Side-chain recognition between a minibinder and a nuclear transport factor 2 family protein

The target is a nuclear transport factor 2 family protein from Nocardioides aestuarii, or possibly one domain of it.

Target sequence: MPSRTIAGMDHVAAFDAAVDSGDWEGFARRFSEDAVMVFHGVPAGPFEGRAAIAAAYAADPPDEPLEVVGPVVVDGDFLVLHFCWVDSGGTGTMRLRLDPAGLVARLEVSFDPPSDG

The site lies across several strands and their neighbouring loops, together with a helical region near the target's amino terminus. It presents a mixture of nonpolar, small polar and acidic side chains. The binder is a helical miniprotein of 93 residues, which in its starting form cannot be placed reliably on the target.

Starting binder sequence: SREEALEKLKKVFPHFSDEQLINLYKGFVDHPEEVYQAFPPEERKELERLKKEAEENPGKKEEYYLFILRKFYPKRSEEEIEIIAKFMVEYFD

Modelled complex:
């Protein structure tokens, strides 16, 4: 049985695969039926339910992959990881809570403001 | 030196600040239970052996960190993994 910390890495890998394939319905199946997805730092969401999450990605599909920096860390019920957008270089933080079946029940994504660099 | 190690790491991750990189990679030291749980049971003895060797001999810390980083980042090049490991040796006890 894979650890929760590796499950966080797997989530980002699946996101990147969906960027490549365009299969956002398939990606959304990783979420529980009543999952909630919240974005901070952009005017989007919250999205409640797997169907709403699939529709959100389909309506505005991400076009570049993410890369995880550092470990995936457990903070209570959440997995916490830090990422950058591979092409544009923007950074952020992702917090995931999994249900007992290993599906994502809650996803919180915070995007950092652009650096002056 | 610490300075050289950090500068090399920033070339791999140019969008992160010095503080972010230090704090993020310190997570592998600060969360040993999560590191341990990432390995399948058949690899845990080797992980424990390497950890004990690194605790007893600072010259073995790089080998221990490399073992961890390869597990967490199987798609990264060995060159990038080595840069991260050497950074961790310079910055963390």
């Amino acid at each position: 049985m894979p650890s929760r910390t590796i499950a966080g890495m797997d989530h980002v890998a699946a996101f990147d695969a969906a960027v490549d394939s365009g299969d956002w319905e398939g990606f959304a199946r990783r979420f529980s039926e009543d999952a909630v997805m919240v974005f901070h730092g952009v005017p989007a969401g919250p999205f409640e339910g797997r169907a709403a999450i699939a529709a959100a990605y389909a309506a505005d599909p991400p076009d570049e992959p993410l890369e995880v920096v550092g470990p995936v860390v457990v903070d209570g019920d959440f997995l916490v990881l830090h990422f950058c957008w591979v092409d544009s270089g923007g950074t952020g933080t992702m917090r995931l809570r999994l249900d007992p079946a290993g599906l994502v029940a809650r996803l919180e994504v915070s995007f950092d403001p652009p650096s002056d660099g | 030196s610490r300075e050289e190690a950090l500068e090399k790491l920033k070339k791999v991750f140019p969008h992160f600040s010095d503080e972010q990189l230090i704090n993020l990679y310190k997570g592998f030291v600060d969360h040993p239970e999560e590191v341990y749980q990432a390995f399948p049971p058949e690899e845990r003895k080797e992980l424990e052996r390497l950890k004990k060797e690194a605790e007893e001999n600072p010259g073995k810390k790089e080998e221990y960190y490399l073992f961890i980083l390869r597990k967490f980042y199987p798609k990264r090049s060995e060159e990038e993994i080595e840069i991260i490991a050497k950074f961790m040796v310079e910055y963390f006890d």

All structures and binding changes described here are computational predictions, not experimental observations. Each variant is made from the best design so far, called the parent, and compared with it. Substitutions are always in the binder.

1. G27Y, in helix 2, ranks worse than the starting design. A large aromatic group replaces a residue with no side chain, but neither design has a dependable pose, so no contact explains the result. The parent keeps G27.

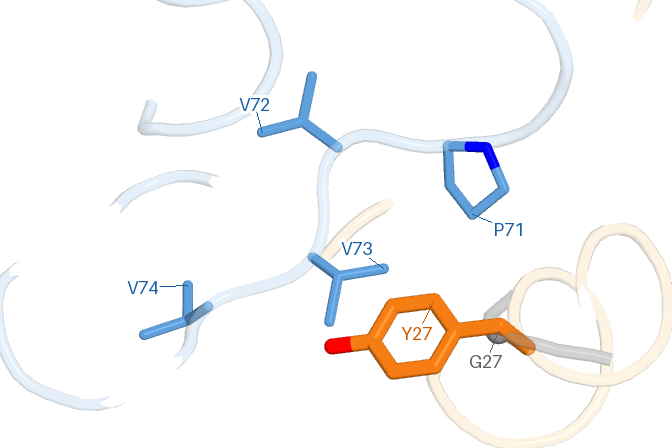
G27Y is shown with the old residue in gray, the new side chain in orange, and target P71, V72, V73 and V74 in blue. Here and below, any dashes link polar atoms that lie close in one sampled model; the text follows the consensus of the predictions, so the two can differ.

2. G27F in helix 2, combined with the loop substitution R76Y, is inferior by the score. The pair adds aromatic bulk and removes a positive charge, and the placement of the binder remains uncertain. The loss cannot be assigned to either substitution, and both are dropped.

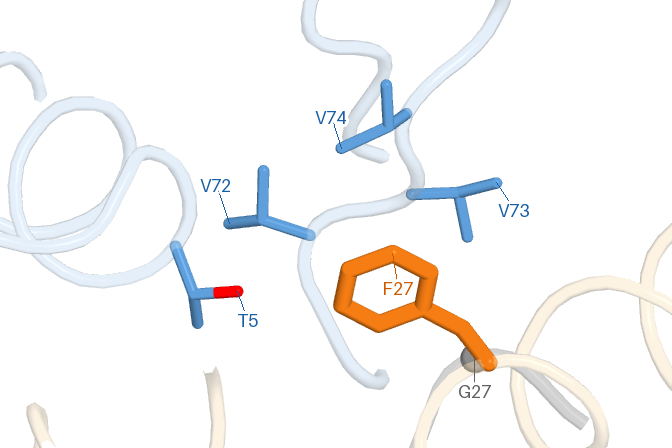
G27F appears with target T5, V72, V73 and V74, the old binder being laid onto the new pose.

3. R76N alone is predicted to be deleterious. A short, neutral amide replaces the long, cationic side chain. This suggests some value in arginine here, although without a credible pose for either design its role cannot be identified. The starting design remains the parent.

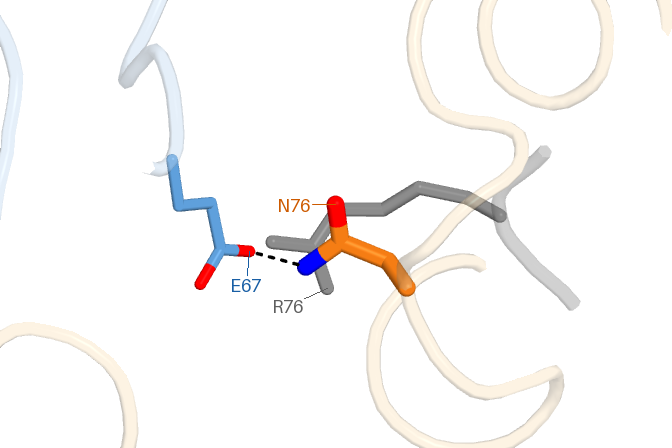
R76N is shown with target E67.

4. With F28Y, in helix 2, predicted affinity increases. The binder now adopts a well-defined pose, in which Y28 rests against target G70 and P71 and forms a hydrogen bond to the G70 backbone. Glycine leaves its main chain accessible, and proline offers a good surface for an aromatic ring. Since tyrosine differs from phenylalanine only by a hydroxyl, that group plausibly helps to fix the binder's position. This variant becomes the parent.

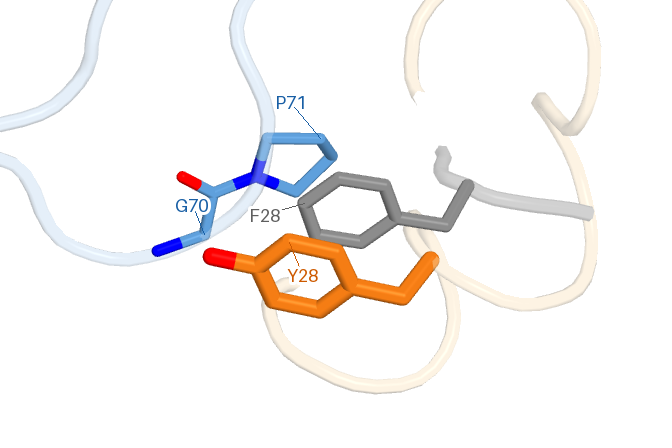
F28Y is shown with target G70 and P71.

5. A38S in helix 3 and K71R in helix 5 together rank far better than the parent. Where binder A38 simply lay against target T5, S38 forms hydrogen bonds to it through both backbone and side chain, a natural pairing of small hydroxyl-bearing residues. Binder K71 had no persistent contact, whereas R71 grazes target I6 and M9. Both substitutions may improve the fit to the target's helical region, but their shares cannot be separated. Both are carried forward.

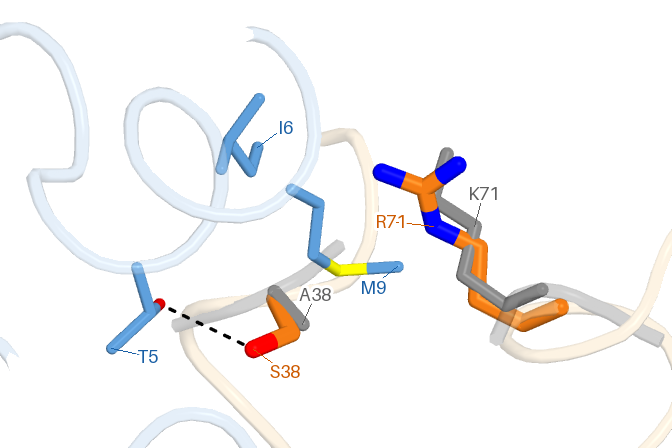
A38S and K71R appear with target T5, I6 and M9.

6. The loop substitutions F39W and R76Y are predicted to be severely damaging. In the parent, binder F39 only brushes target I6, while binder R76 forms a salt bridge with target E67. The variant no longer has a reliable pose. Loss of the charge pair is a reasonable explanation, but the larger indole at position 39 may also fit poorly. Neither substitution is kept.

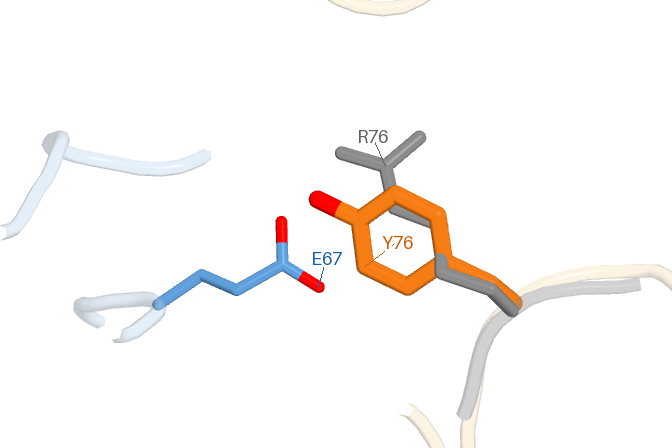
R76Y is shown with target E67, the variant being laid onto the earlier design's pose.

7. Predicted affinity decreases sharply with Q37G, in helix 3, and R76H. The binder again loses its defined placement. In the parent, Q37 makes backbone hydrogen bonds to target S3 and T5; glycine retains the necessary atoms, but may loosen the helix that presents them. Histidine, shorter than arginine and mostly uncharged, is an unlikely replacement in the salt bridge to target E67. Either effect could contribute, and the parent stands.

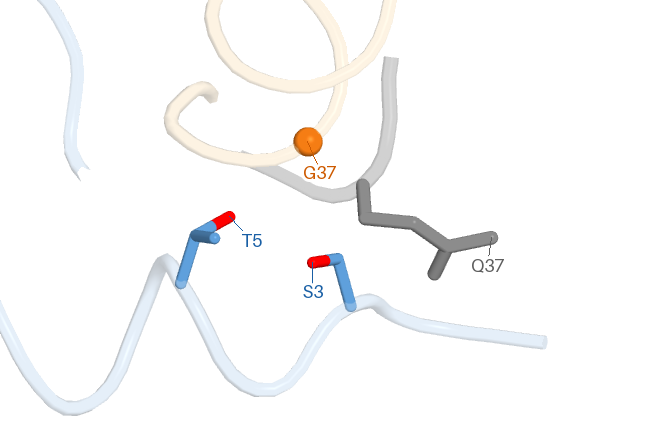
Q37G is shown with target S3 and T5.

8. L24I in helix 2 with S38Y in helix 3 is predicted to be neutral. Binder I24 lies against target V69 and H82, just as leucine did. Binder Y38 exchanges the serine's hydrogen bonds for packing against target T5, I6 and M9. Elsewhere, binder E34 trades its packing on target T5 and V73 for a hydrogen bond to T5, and binder Q20 gains one to target D112. Gains and losses may offset one another, and the parent is retained.

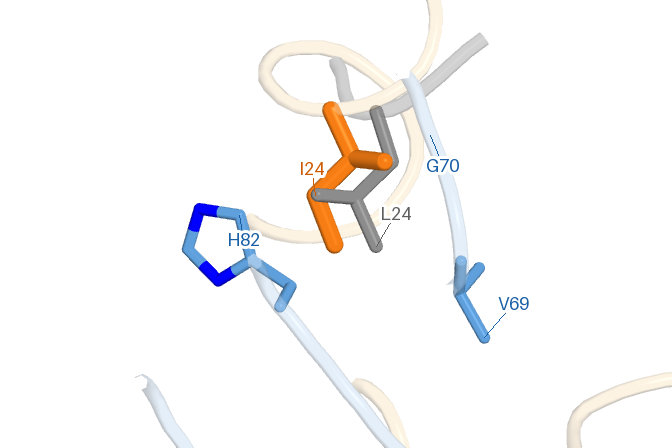
L24I appears with target V69, G70 and H82.

9. F13L and Y73R, both in loops, rank far worse. Binder F13 covered target V69, but L13 makes no lasting contact. Binder Y73 lay on target E67 and V69 and bonded to the G70 backbone; R73 keeps only E67 of these partners, adding a salt bridge to it and a hydrogen bond to the target's V68 backbone. Binder K75 also pairs with target D16. The new polar contacts apparently cannot make up for stripping aromatic cover from V69, although neither substitution is tested alone. Both are discarded.

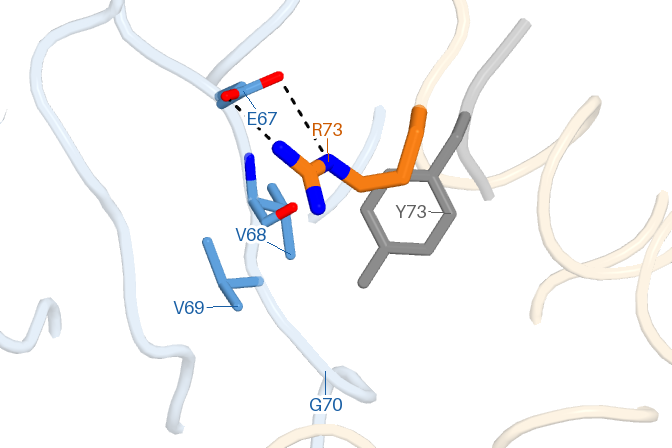
Y73R is shown with target E67, V68, V69 and G70.

10. Y25F in helix 2, together with Y73F, is superior by the score. Each substitution removes a hydroxyl and preserves the ring. Binder F25 still meets target V69, and binder F73 still meets target E67 and V69, though the hydrogen bond from position 73 to the target's G70 backbone is gone. Burying a hydroxyl costs it its contact with water, so plain rings may suit the surroundings of this valine better. The gain belongs to the pair, and the variant becomes the parent.

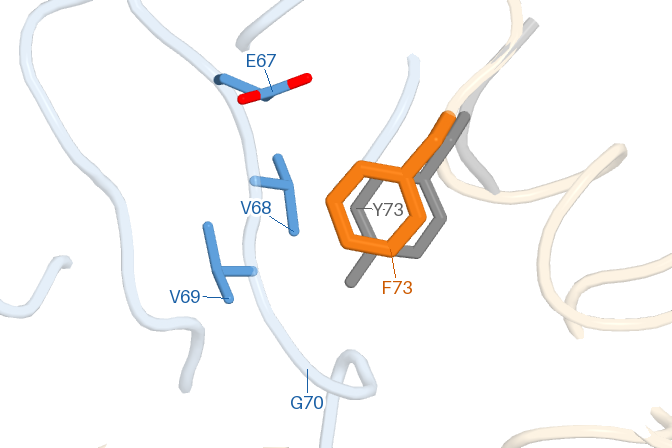
Y73F is shown with target E67, V68, V69 and G70.

11. Q20K in helix 2 and the loop substitution K75R leave predicted affinity about the same. Binder Q20 only skimmed target T91 and D112, whereas K20 lies against target H82 and forms a salt bridge with D112. Binder K75 scarcely reached target D16, whereas R75 pairs with target D16 and D20 and touches P65. Further contacts appear elsewhere, including binder F13 with target C84. The new charge pairs may repay little more than the cost of desolvating and ordering flexible side chains. The parent is unchanged.

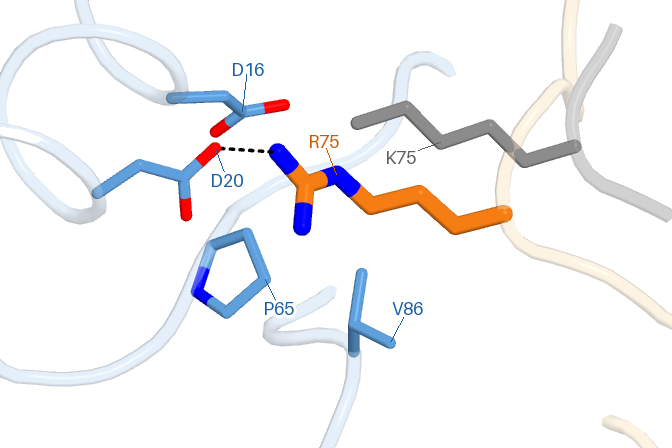
K75R appears with target D16, D20, P65 and V86.

12. F72Y in helix 5, combined with K75R, is predicted to be tolerated, with no clear gain. Binder Y72 keeps the ring's contacts with target M9 and P71 and extends them to V68 and G70, while binder R75 again engages target D16, D20 and P65. In helix 3, binder Q37 gains a main-chain hydrogen bond with target I6, but binder S38 loses a hydrogen bond to target T5. The interface seems rearranged more than improved, and neither substitution is adopted.

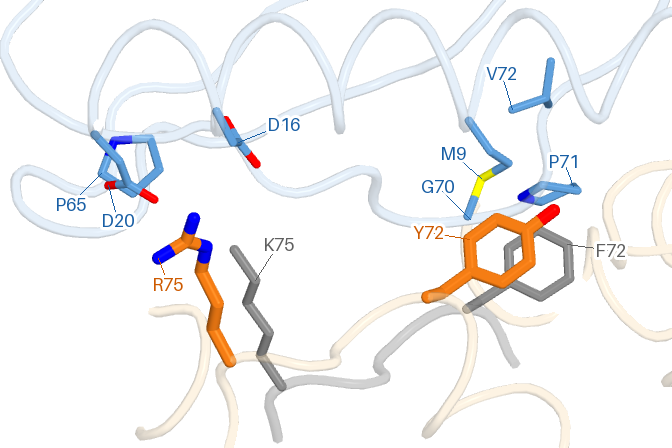
F72Y and K75R are shown with target M9, D16, D20, P65, G70, P71 and V72.

13. The loop substitution P14Y with Y28K is far inferior by the score. Binder P14 had no steady contact, while binder Y28 held target G70 and P71; the variant cannot be placed with confidence. Lysine lacks the flat ring and rigidly positioned hydroxyl that appear to suit this patch. Removing the proline could also disturb the loop that carries binder F13, so the cause is not isolated. The parent is kept.

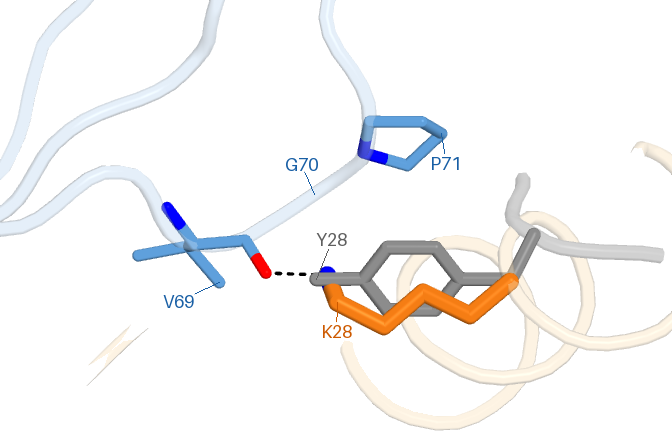
Y28K is shown with target V69, G70 and P71.

14. F72Y on its own ranks about level with the parent. Binder Y72 adds target V68 and G70 to the existing contacts with M9 and P71, and forms a hydrogen bond to the target's V72 backbone. Once more, binder Q37 gains a main-chain bond to target I6 while binder S38 exchanges a hydrogen bond to target T5 for packing. The extra hydroxyl seems to be accommodated without net benefit, and F72 stays.

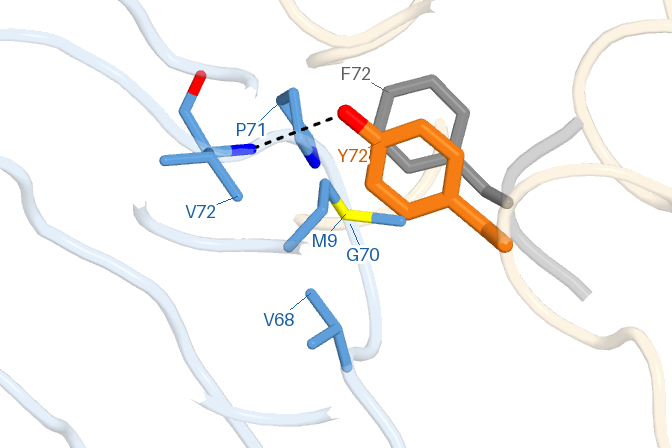
F72Y appears with target M9, V68, G70, P71 and V72.

15. F13Y with Y28F is predicted to be strongly deleterious. Binder residue 13 leaves target V69 to form a hydrogen bond with target E67. Binder F28 lies on target V69 and G70, having lost both the backbone hydrogen bond and the contact with P71. Binder H15 and F16 shift their contacts around target D87 to G89, with F16 leaving V69, and binder L24 loses target H82. The result agrees with the preference for Y28 isolated in variant 4, though the hydroxyl at position 13 may add its own penalty. Neither substitution is retained.

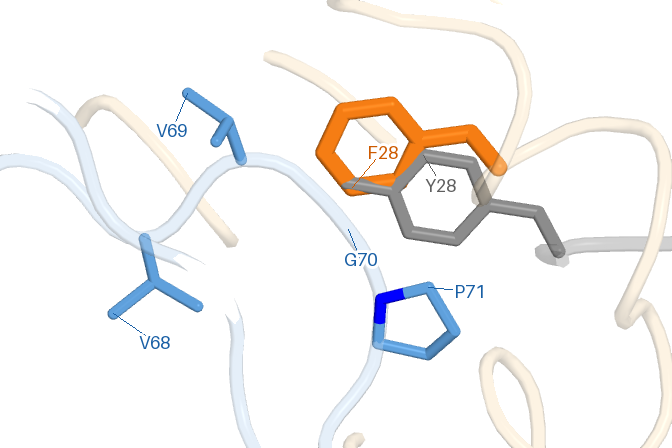
Y28F is shown with target V68, V69, G70 and P71.

16. N23E in helix 2, paired with K75R, is predicted to be neutral. Binder position 23 has no sustained target contact as either residue. Binder R75 turns a marginal contact with target D16 into a salt bridge and bonds to the target's L66 backbone, while binder Q20 gains a hydrogen bond to target D112. As in the other variants containing R75, added polar contacts bring no evident advantage, perhaps because water competes for them. The parent stands.

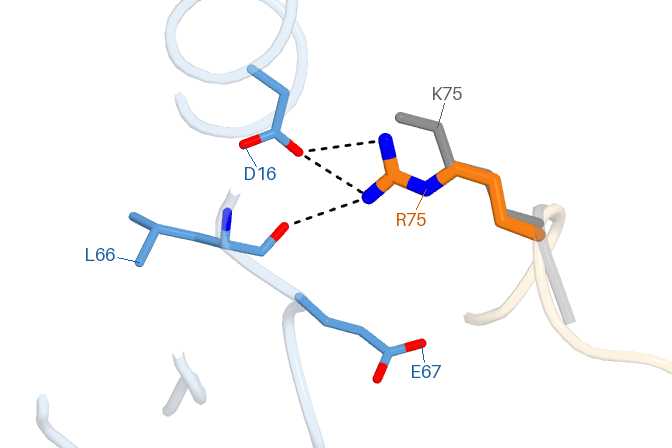
K75R appears with target D16, L66 and E67.

The best design overall is variant 10, which carries Y25F, F28Y, A38S, K71R and Y73F. It ranks far better than the starting design, and its interface is predicted with confidence.

Final binder sequence: SREEALEKLKKVFPHFSDEQLINLFKGYVDHPEEVYQSFPPEERKELERLKKEAEENPGKKEEYYLFILRRFFPKRSEEEIEIIAKFMVEYFD

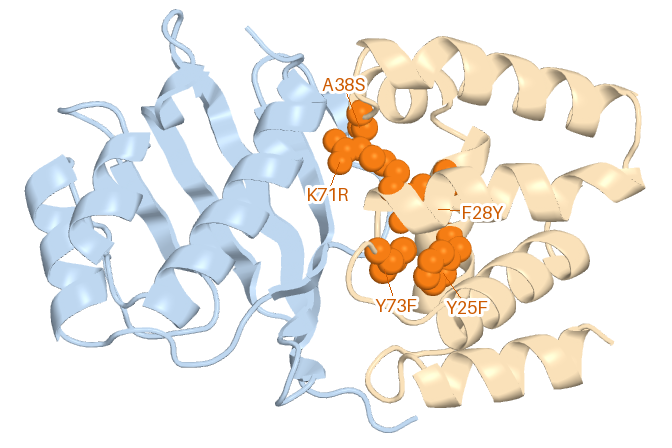
The whole final complex is shown with the target in pale blue, the binder in pale orange, and the side chains that differ from the start as orange spheres.

For this target, the predictions favor a nonpolar, largely aromatic enclosure of V69, supplied by binder F13, F16, L24, F25 and F73. Beside it they favor tyrosine at binder position 28, with its ring on target G70 and P71 and a hydrogen bond to the G70 backbone. This is the only gain traced to a single substitution. An aromatic ring at binder position 72, either phenylalanine or tyrosine, spans target M9 and P71.

Around this centre, binder E34, Q37 and S38 engage target T5, binder R71 rests on target M9, and binder R76 pairs with target E67. Serine at 38 and arginine at 71 are favored as a pair, although tyrosine at 38 is tolerated alongside L24I. Arginine is favored at 76, since every variant that replaces it ranks worse.

The predictions argue against removing the ring or hydroxyl of binder Y28 and against thinning the aromatic cover over target V69. Aromatic bulk at binder position 27 is also disfavored, as are P14Y, Q37G and F39W, though these last three are seen only in combination with other substitutions. Extra salt bridges from binder positions 20 and 75 are tolerated, but the variants that carry them show no clear increase in predicted affinity.